A largely helical protein surface that mixes aromatic and aliphatic side chains with charged ones poses a chemical problem: a binder must cover the nonpolar patches without stripping water from polar groups it cannot pair. Here the target is the YfcL protein of Alteromonadaceae, and the binder is a nanobody, numbered sequentially along its chain rather than by an antibody scheme.

Target sequence: MCESVNSDVAKQKFDDFVDATQAYLDGVVVYGNDQELFIASYLTGHFSLVGSNALGLDDYSLAALNRYMLESLEKAYANNEVQGQDQVQVSALWQRLFVEADVLA

Starting nanobody: QVQLQESGGGLVQAGGSLRLSCAASGSIPSSNVWTWYRQAPGKQREWVATMYSNGRTLYASSVEGRFTLSRDNAKNTVYLQMNSLKPEDTAVYYCNLLELLTEYWGQGTQVTVSS

Predicted complex (target, then binder):
């Protein structure tokens, strides 16, 4: 059985990122205007589902979380759930929240 | 509109410490994300550390254990305490604030670590 300290560190970083991102989005829903509330609520729905699925698969990679998020949003956009400008805002918000460069290294 | 001003950079010998500050002008709602980036000459901008609105922090592996974020809400200021500095930490450090859905950048402060 090969379990390392790096595996525990990755899980802790995953949990911290998920908790912190959800807390931030909850705050936007509370303090934001109608458009900000809509964008944050929309992203929250996807993030909650993707995070729940990652836990069920025992997959604590932030790189995988980002891949699942992009796939989830792409499917929703293909179904025209939101208009094009709202798609841009949702995708931009996710990009600003995800700290990719170091998490993948 | 929010403006960010970094300060606290300078020249320091390897092994030394610096504390960077990033002060925001104006009122900041309770839902924000503070991030430090750095960029050395000829290199791409690199993520350093992030503080979320709930107080949780994440650090790049290259700085974890050496750098610590903190904030002073009364002053709308975040701090980056940088200990055990290495020549590889030499860069311009930029403060970034995501306030609700709006992103703000500071102008940068130079940190130089001599061997």
């Amino acid at each position: 059985m090969c379990e390392s300290v790096n595996s525990d560190v990755a899980k802790q970083k995953f949990d911290d990122f998920v908790d912190a991102t959800q807390a931030y989005l909850d705050g936007v829903v509370v303090y934001g205007n109608d458009q900000e509330l809509f964008i944050a609520s929309y992203l929250t729905g996807h993030f909650s589902l993707v995070g729940s699925n990652a836990l069920g698969l025992d997959d604590y990679s932030l790189a995988a979380l980002n891949r699942y998020m992009l796939e989830s949003l792409e499917k929703a956009y293909a179904n025209n759930e939101v208009q094009g400008q709202d798609q841009v805002q949702v995708s931009a918000l996710w990009q600003r929240l995800f700290v990719e460069a170091d998490v993948l290294a | 509109q929010v403006q960010l001003q970094e300060s606290g950079g300078g020249l320091v010998q390897a092994g030394g410490s610096l504390r960077l500050s990033c002060a925001a002008s104006g009122s900041i709602p309770s839902s924000n994300v503070w991030t430090w980036y750095r960029q050395a000459p000829g290199k791409q901008r690199e993520w350093v550390a992030t503080m979320y609105s709930n107080g949780r922090t994440l650090y790049a592996s290259s700085v974890e254990g050496r750098f610590t974020l903190s904030r002073d809400n009364a002053k709308n200021t975040v701090y980056l305490q940088m200990n055990s500095l290495k020549p590889e930490d030499t860069a311009v450090y930029y403060c970034n604030l995501l306030e609700l859905l709006t992103e703000y950048w500071g102008q940068g402060t130079q940190v130089t670590v001599s061997s």

Every structure is computed, as is every verdict on whether binding rises, falls or holds. Each design is compared with its parent, the best design up to that point.

The first design carries S31N and N32V in CDR1 and is predicted to perform better against the target than its parent. Asn31 keeps the serine's hydrogen bond to the backbone of target Tyr24, loses the one to Val28, and lies against Tyr24, Gly27 and Tyr31. Position 32 only grazes the target before and after. The longer amide may cover this helix better, though the mutations are not separated. Both are kept.

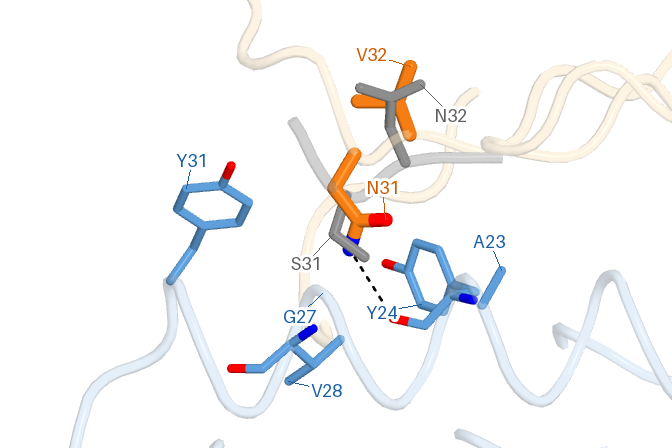
S31N and N32V near target Tyr24, Gly27, Val28 and Tyr31, with old side chains gray, new ones orange and target residues blue. Dashes in these pictures mark polar contacts in a single prediction; the text follows the consensus of the predictions, so the two can differ.

Relative to this new parent, L98I with E103S in CDR3 is predicted to bind far worse. Binder Leu98 touches target Tyr24, Arg96 and Leu97, whereas isoleucine, branched nearer the backbone, retains only the arginine. Ser103 also gives up the glutamate's salt bridge to that arginine. Either loss could be costly.

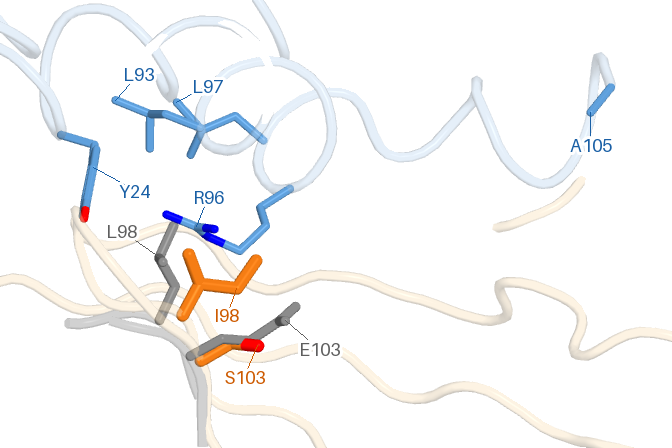
L98I and E103S near target Tyr24, Arg96 and Leu97.

For Y52L and Y59F in CDR2, combined with L98I, the computed binding outlook is strongly negative. No reliable complex emerges, so only the parent's contacts can guide us. Binder Tyr52 covers target Phe17 and Ala20 and hydrogen-bonds to the Leu97 backbone, which a leucine side chain cannot do. Binder Tyr59 meets target Lys13 through its backbone, which phenylalanine would retain, making positions 52 and 98 the likelier culprits.

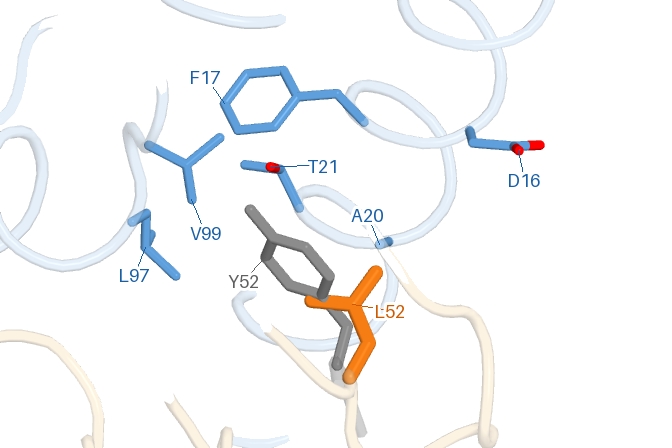
Y52L, laid onto the parent's pose, near target Phe17, Ala20 and Leu97.

In comparison to the parent, the binder carrying R56M and L58M in CDR2 shows a predicted gain in affinity. Met56 trades a salt bridge with target Asp16 for contact with Asp16 and Ala20, while Met58 keeps Phe17 but loses Lys13. Exposed salt bridges often contribute little because water competes for both partners, so nonpolar coverage may be worth more here. Both methionines are carried forward.

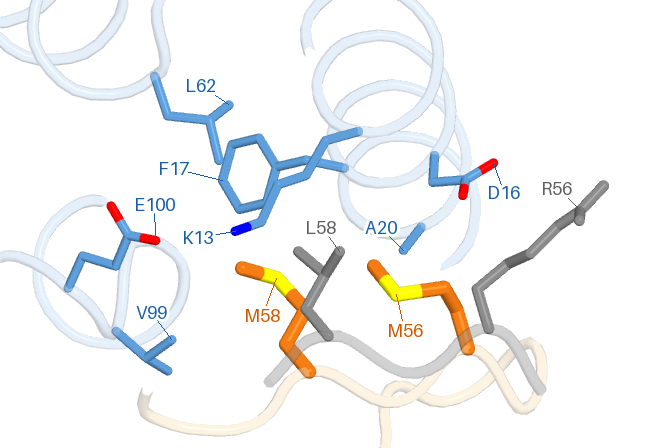
R56M and L58M near target Lys13, Asp16, Phe17 and Ala20.

The variant with M58Y in CDR2 and L100Y in CDR3 is predicted to be a weaker binder than the parent. Yet Tyr58 adds hydrogen bonds to the backbone of target Lys13 and Phe17, and Tyr100 keeps the leucine's contacts while reaching target Gly32. The contacts do not explain the decline.

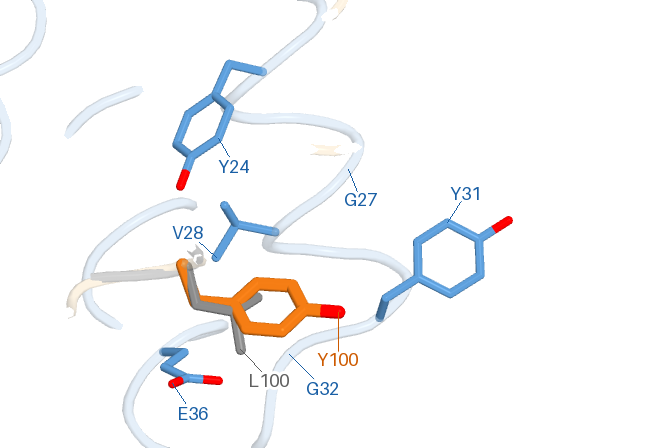
L100Y near target Tyr24, Val28, Tyr31, Gly32 and Glu36.

The Y52L and S53E form, altered in CDR2, is expected to perform far worse than the parent. It cannot be placed on the target with confidence. Binder Ser53 only brushes target Ala23 and Tyr24, and glutamate would bring a charge toward an already acidic helix. The repeated failure with Leu52 also suggests, without proving, that this position needs a ring.

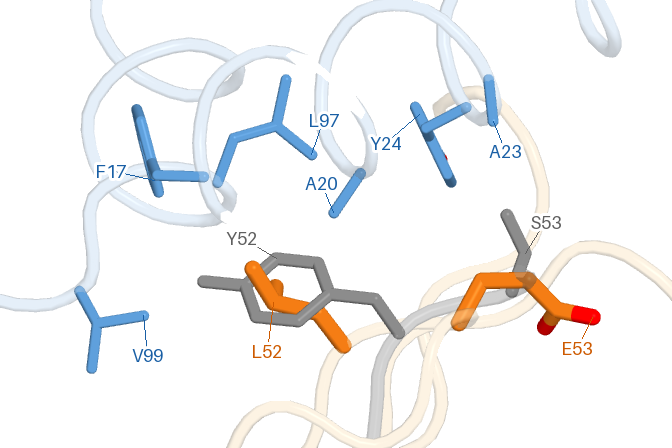
Y52L and S53E near target Phe17, Ala20, Ala23 and Tyr24.

Relative to the parent, the design combining Y52F and M56V in CDR2 with L100G in CDR3 is predicted to bind better. Phe52 loses the tyrosine's hydrogen bond but still covers target Phe17 and Ala20, and now Val99 too. Val56 preserves the methionine's contacts. Gly100 surrenders contact with target Val28, Tyr31 and Glu36 but keeps its backbone hydrogen bond to Tyr24. Meanwhile, binder Thr35 and the Val33 backbone gain hydrogen bonds to target Arg96, perhaps because the binder settles differently. No single mutation can be credited, and all three enter the parent.

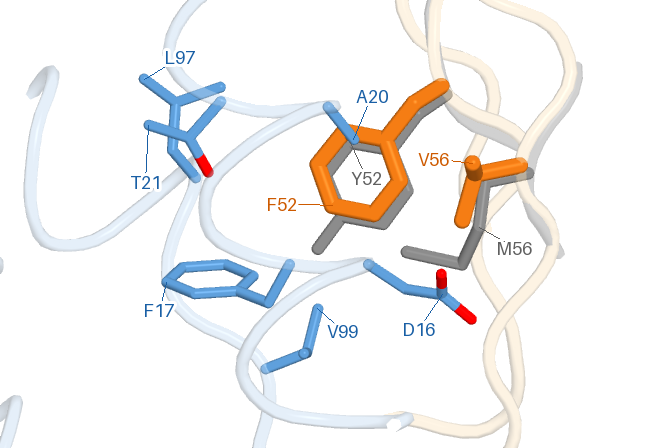
Y52F and M56V near target Asp16, Phe17, Ala20 and Val99.

With V33M in CDR1 and G100Y in CDR3, the modelled binding outlook is negative. Tyr100 recovers contact with target Val28, Tyr31 and Glu36. Met33 reaches target Leu97 but loses the backbone hydrogen bond to Arg96, and binder Leu98 loses its own contact with Leu97. The methionine may intrude on its neighbor, although Tyr100 has also appeared in an earlier unfavorable design.

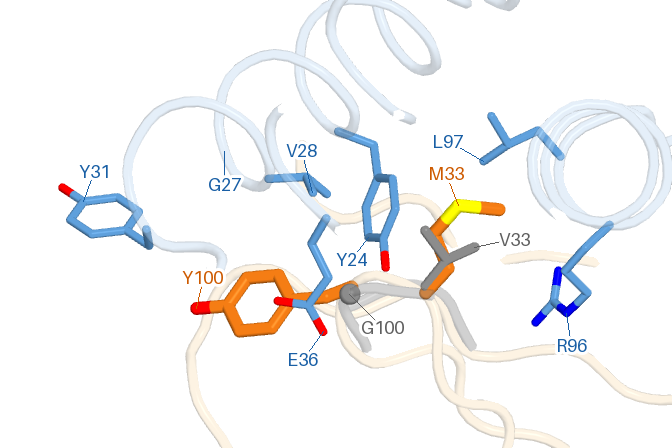
V33M and G100Y near target Tyr24, Val28, Tyr31, Glu36, Arg96 and Leu97.

The binder carrying F52Y and Y59W in CDR2 and L101G in CDR3 shows a large predicted loss of affinity. Its position on the target is uncertain. Tyr52 served in earlier parents, and Tyr59 scarcely meets the target, so suspicion falls on removing binder Leu101. Its side chain rests against target Glu36, Ile39 and Leu93, a partly hydrophobic patch that glycine cannot fill.

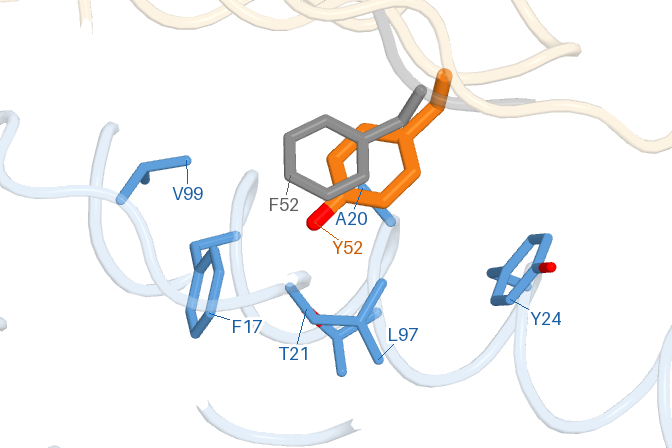
F52Y, laid onto the parent's pose, near target Phe17, Ala20, Leu97 and Val99.

The variant with S53Q in CDR2 and N96I and E99F in CDR3 is computed to be a much weaker binder. Two marginal positions gain contacts: Gln53 hydrogen-bonds to the backbone of target Ala23, and Phe99 meets target Tyr31. However, isoleucine cannot replace the hydrogen bond from binder Asn96 to target Arg96, and those from binder Val33 and Thr35 vanish too. Losing this polar network plausibly outweighs the peripheral gains.

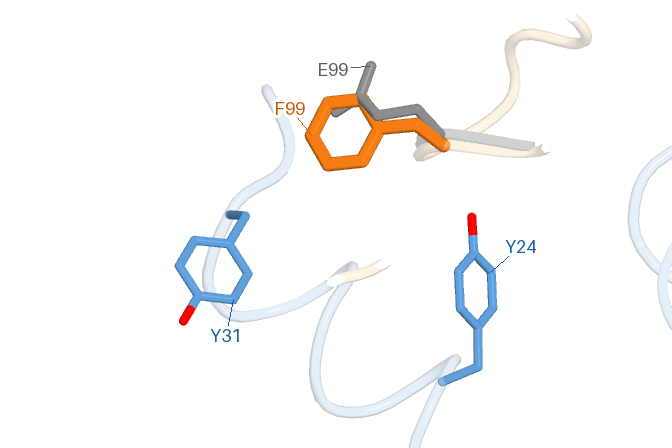
E99F near target Tyr24 and Tyr31.

Against the target, the form with T35V in CDR1 and N54T in CDR2 is predicted to perform worse than the parent. Valine resembles threonine in shape but lacks the hydroxyl that bonds to target Arg96, and the bond from binder Val33 is lost as well. Thr54 falls short of target Ala20 and Ala23, against which the asparagine rests. Both losses may contribute.

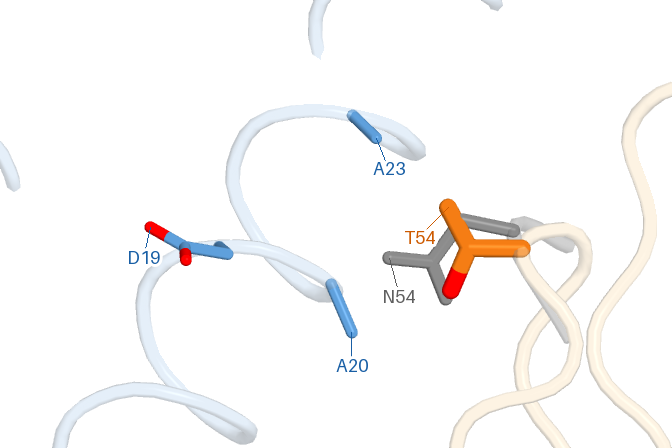
N54T near target Asp19, Ala20 and Ala23.

Relative to the parent, Y59I in CDR2 with L98Q in CDR3 is expected to bind far worse. No dependable binding mode is found. Since binder Tyr59 only skims target Ala101, the likelier cause is the polar amide replacing a leucine that sits among target Tyr24, Arg96 and Leu97.

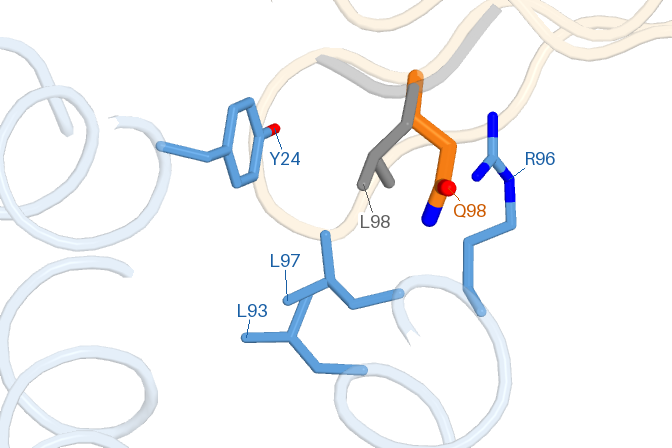
L98Q, laid onto the parent's pose, near target Tyr24, Arg96 and Leu97.

For N31Y and V33F in CDR1, the predicted binding outlook is strongly negative. Both rings touch more of the target, but binder Tyr31 forfeits the hydrogen bond to the Tyr24 backbone and Phe33 the one to Arg96. As with Met33, the larger residue reaches target Leu97 while binder Leu98 loses it, suggesting crowding.

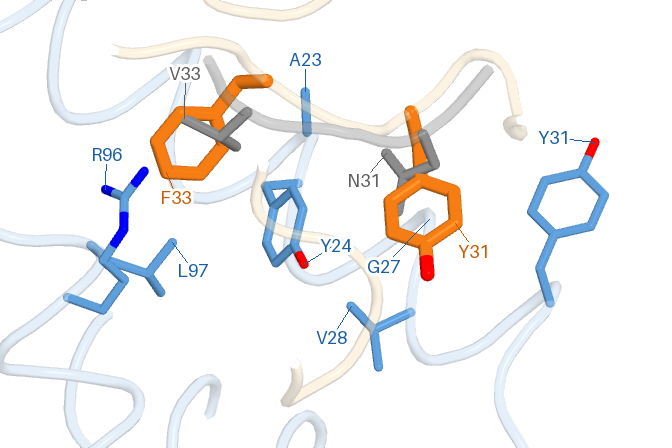
N31Y and V33F near target Tyr24, Gly27, Tyr31, Arg96 and Leu97.

With M58S in CDR2 and L98F in CDR3, the binder shows a steep fall in predicted affinity. The modelled complex is unreliable. Serine is probably too short to span target Lys13, Phe17, Val99 and Ala101 as the parent's Met58 does, and a rigid ring may not fit the space that suits binder Leu98.

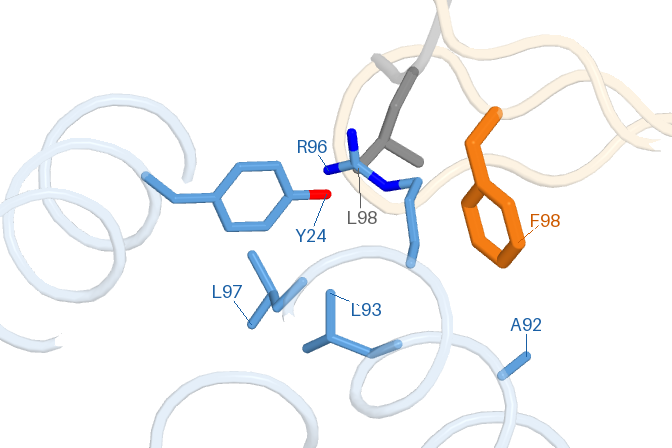
L98F near target Tyr24, Leu93, Arg96 and Leu97.

The variant with V33I in CDR1 and V56S and M58I in CDR2 is expected to be a far weaker binder than the parent. The binder shifts on the target: Ile33 meets Gln95 instead of Tyr24, Ile58 meets Gln87, and Ser56 has no lasting partner. Together these substitutions seem to undermine the original fit around target Phe17 and Ala20.

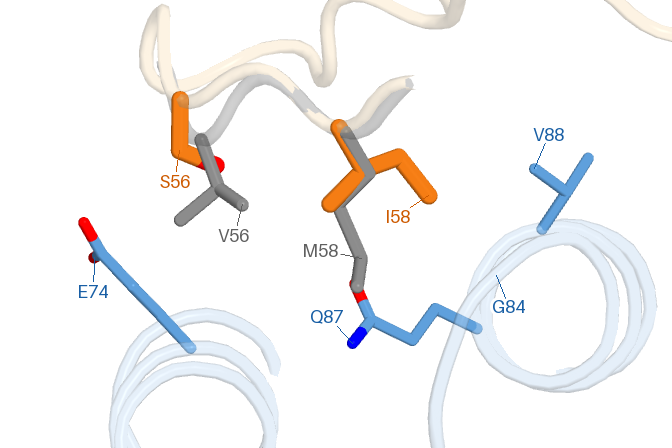
V56S and M58I, with the parent laid onto the new pose, near target Glu74, Gly84, Gln87 and Val88.

The form with N31Q and T35G in CDR1 and G100S in CDR3 is predicted to perform about on a par with the parent. Gln31 and Gly35 lose their predecessors' hydrogen bonds to target Tyr24 and Arg96, respectively. Ser100 keeps the backbone bond to Tyr24 and adds a hydrogen bond to target Glu36, which may compensate. The parent is retained.

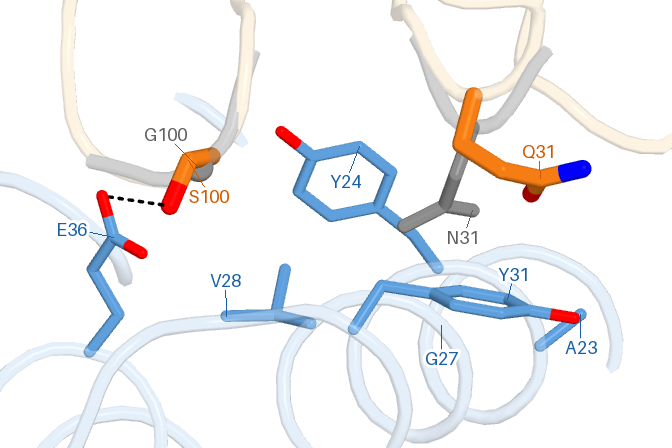
N31Q and G100S near target Tyr24, Gly27 and Glu36.

The best design overall is therefore the seventh, which differs from the start by S31N, N32V, Y52F, R56V, L58M and L100G. It is predicted to bind far better than the starting nanobody, with a confidently modelled interface.

Final nanobody: QVQLQESGGGLVQAGGSLRLSCAASGSIPSNVVWTWYRQAPGKQREWVATMFSNGVTMYASSVEGRFTLSRDNAKNTVYLQMNSLKPEDTAVYYCNLLEGLTEYWGQGTQVTVSS

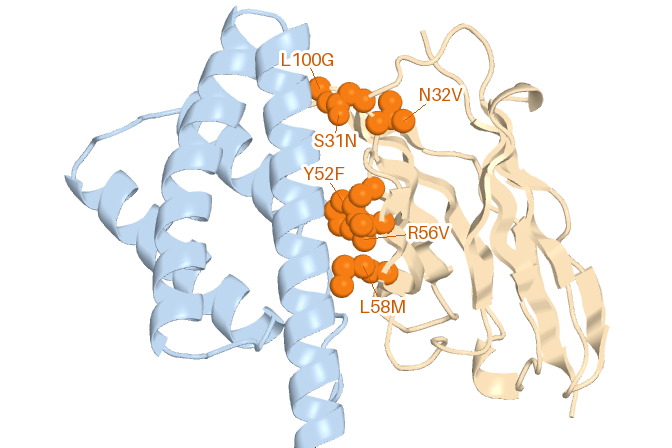
The final complex, with the target pale blue, the binder pale orange and side chains that differ from the start as orange spheres.

The predictions favor close nonpolar packing supported by well-placed polar groups, although mutations made together leave individual contributions uncertain. Around target Phe17 and Ala20, they favor an aromatic ring at binder position 52, a modest hydrophobic residue at 56 and methionine at 58. In CDR3, they favor binder Leu98 against target Tyr24 and Leu97, and binder Leu101 against Ile39 and Leu93. Binder position 100 bonds to Tyr24 through its backbone and can be as small as glycine or serine.

Target Arg96 is best served by polar partners: binder Asn96, Glu103, Thr35 and the Val33 backbone. Asparagines suit binder positions 31 and 54, though the hydrogen bonds at 31 and 35 appear dispensable in some combinations. The predictions disfavor designs that replace either CDR3 leucine, remove the ring at 52, enlarge 33, place tyrosine at 100 or put nonpolar side chains where Arg96 finds its hydrogen bonds.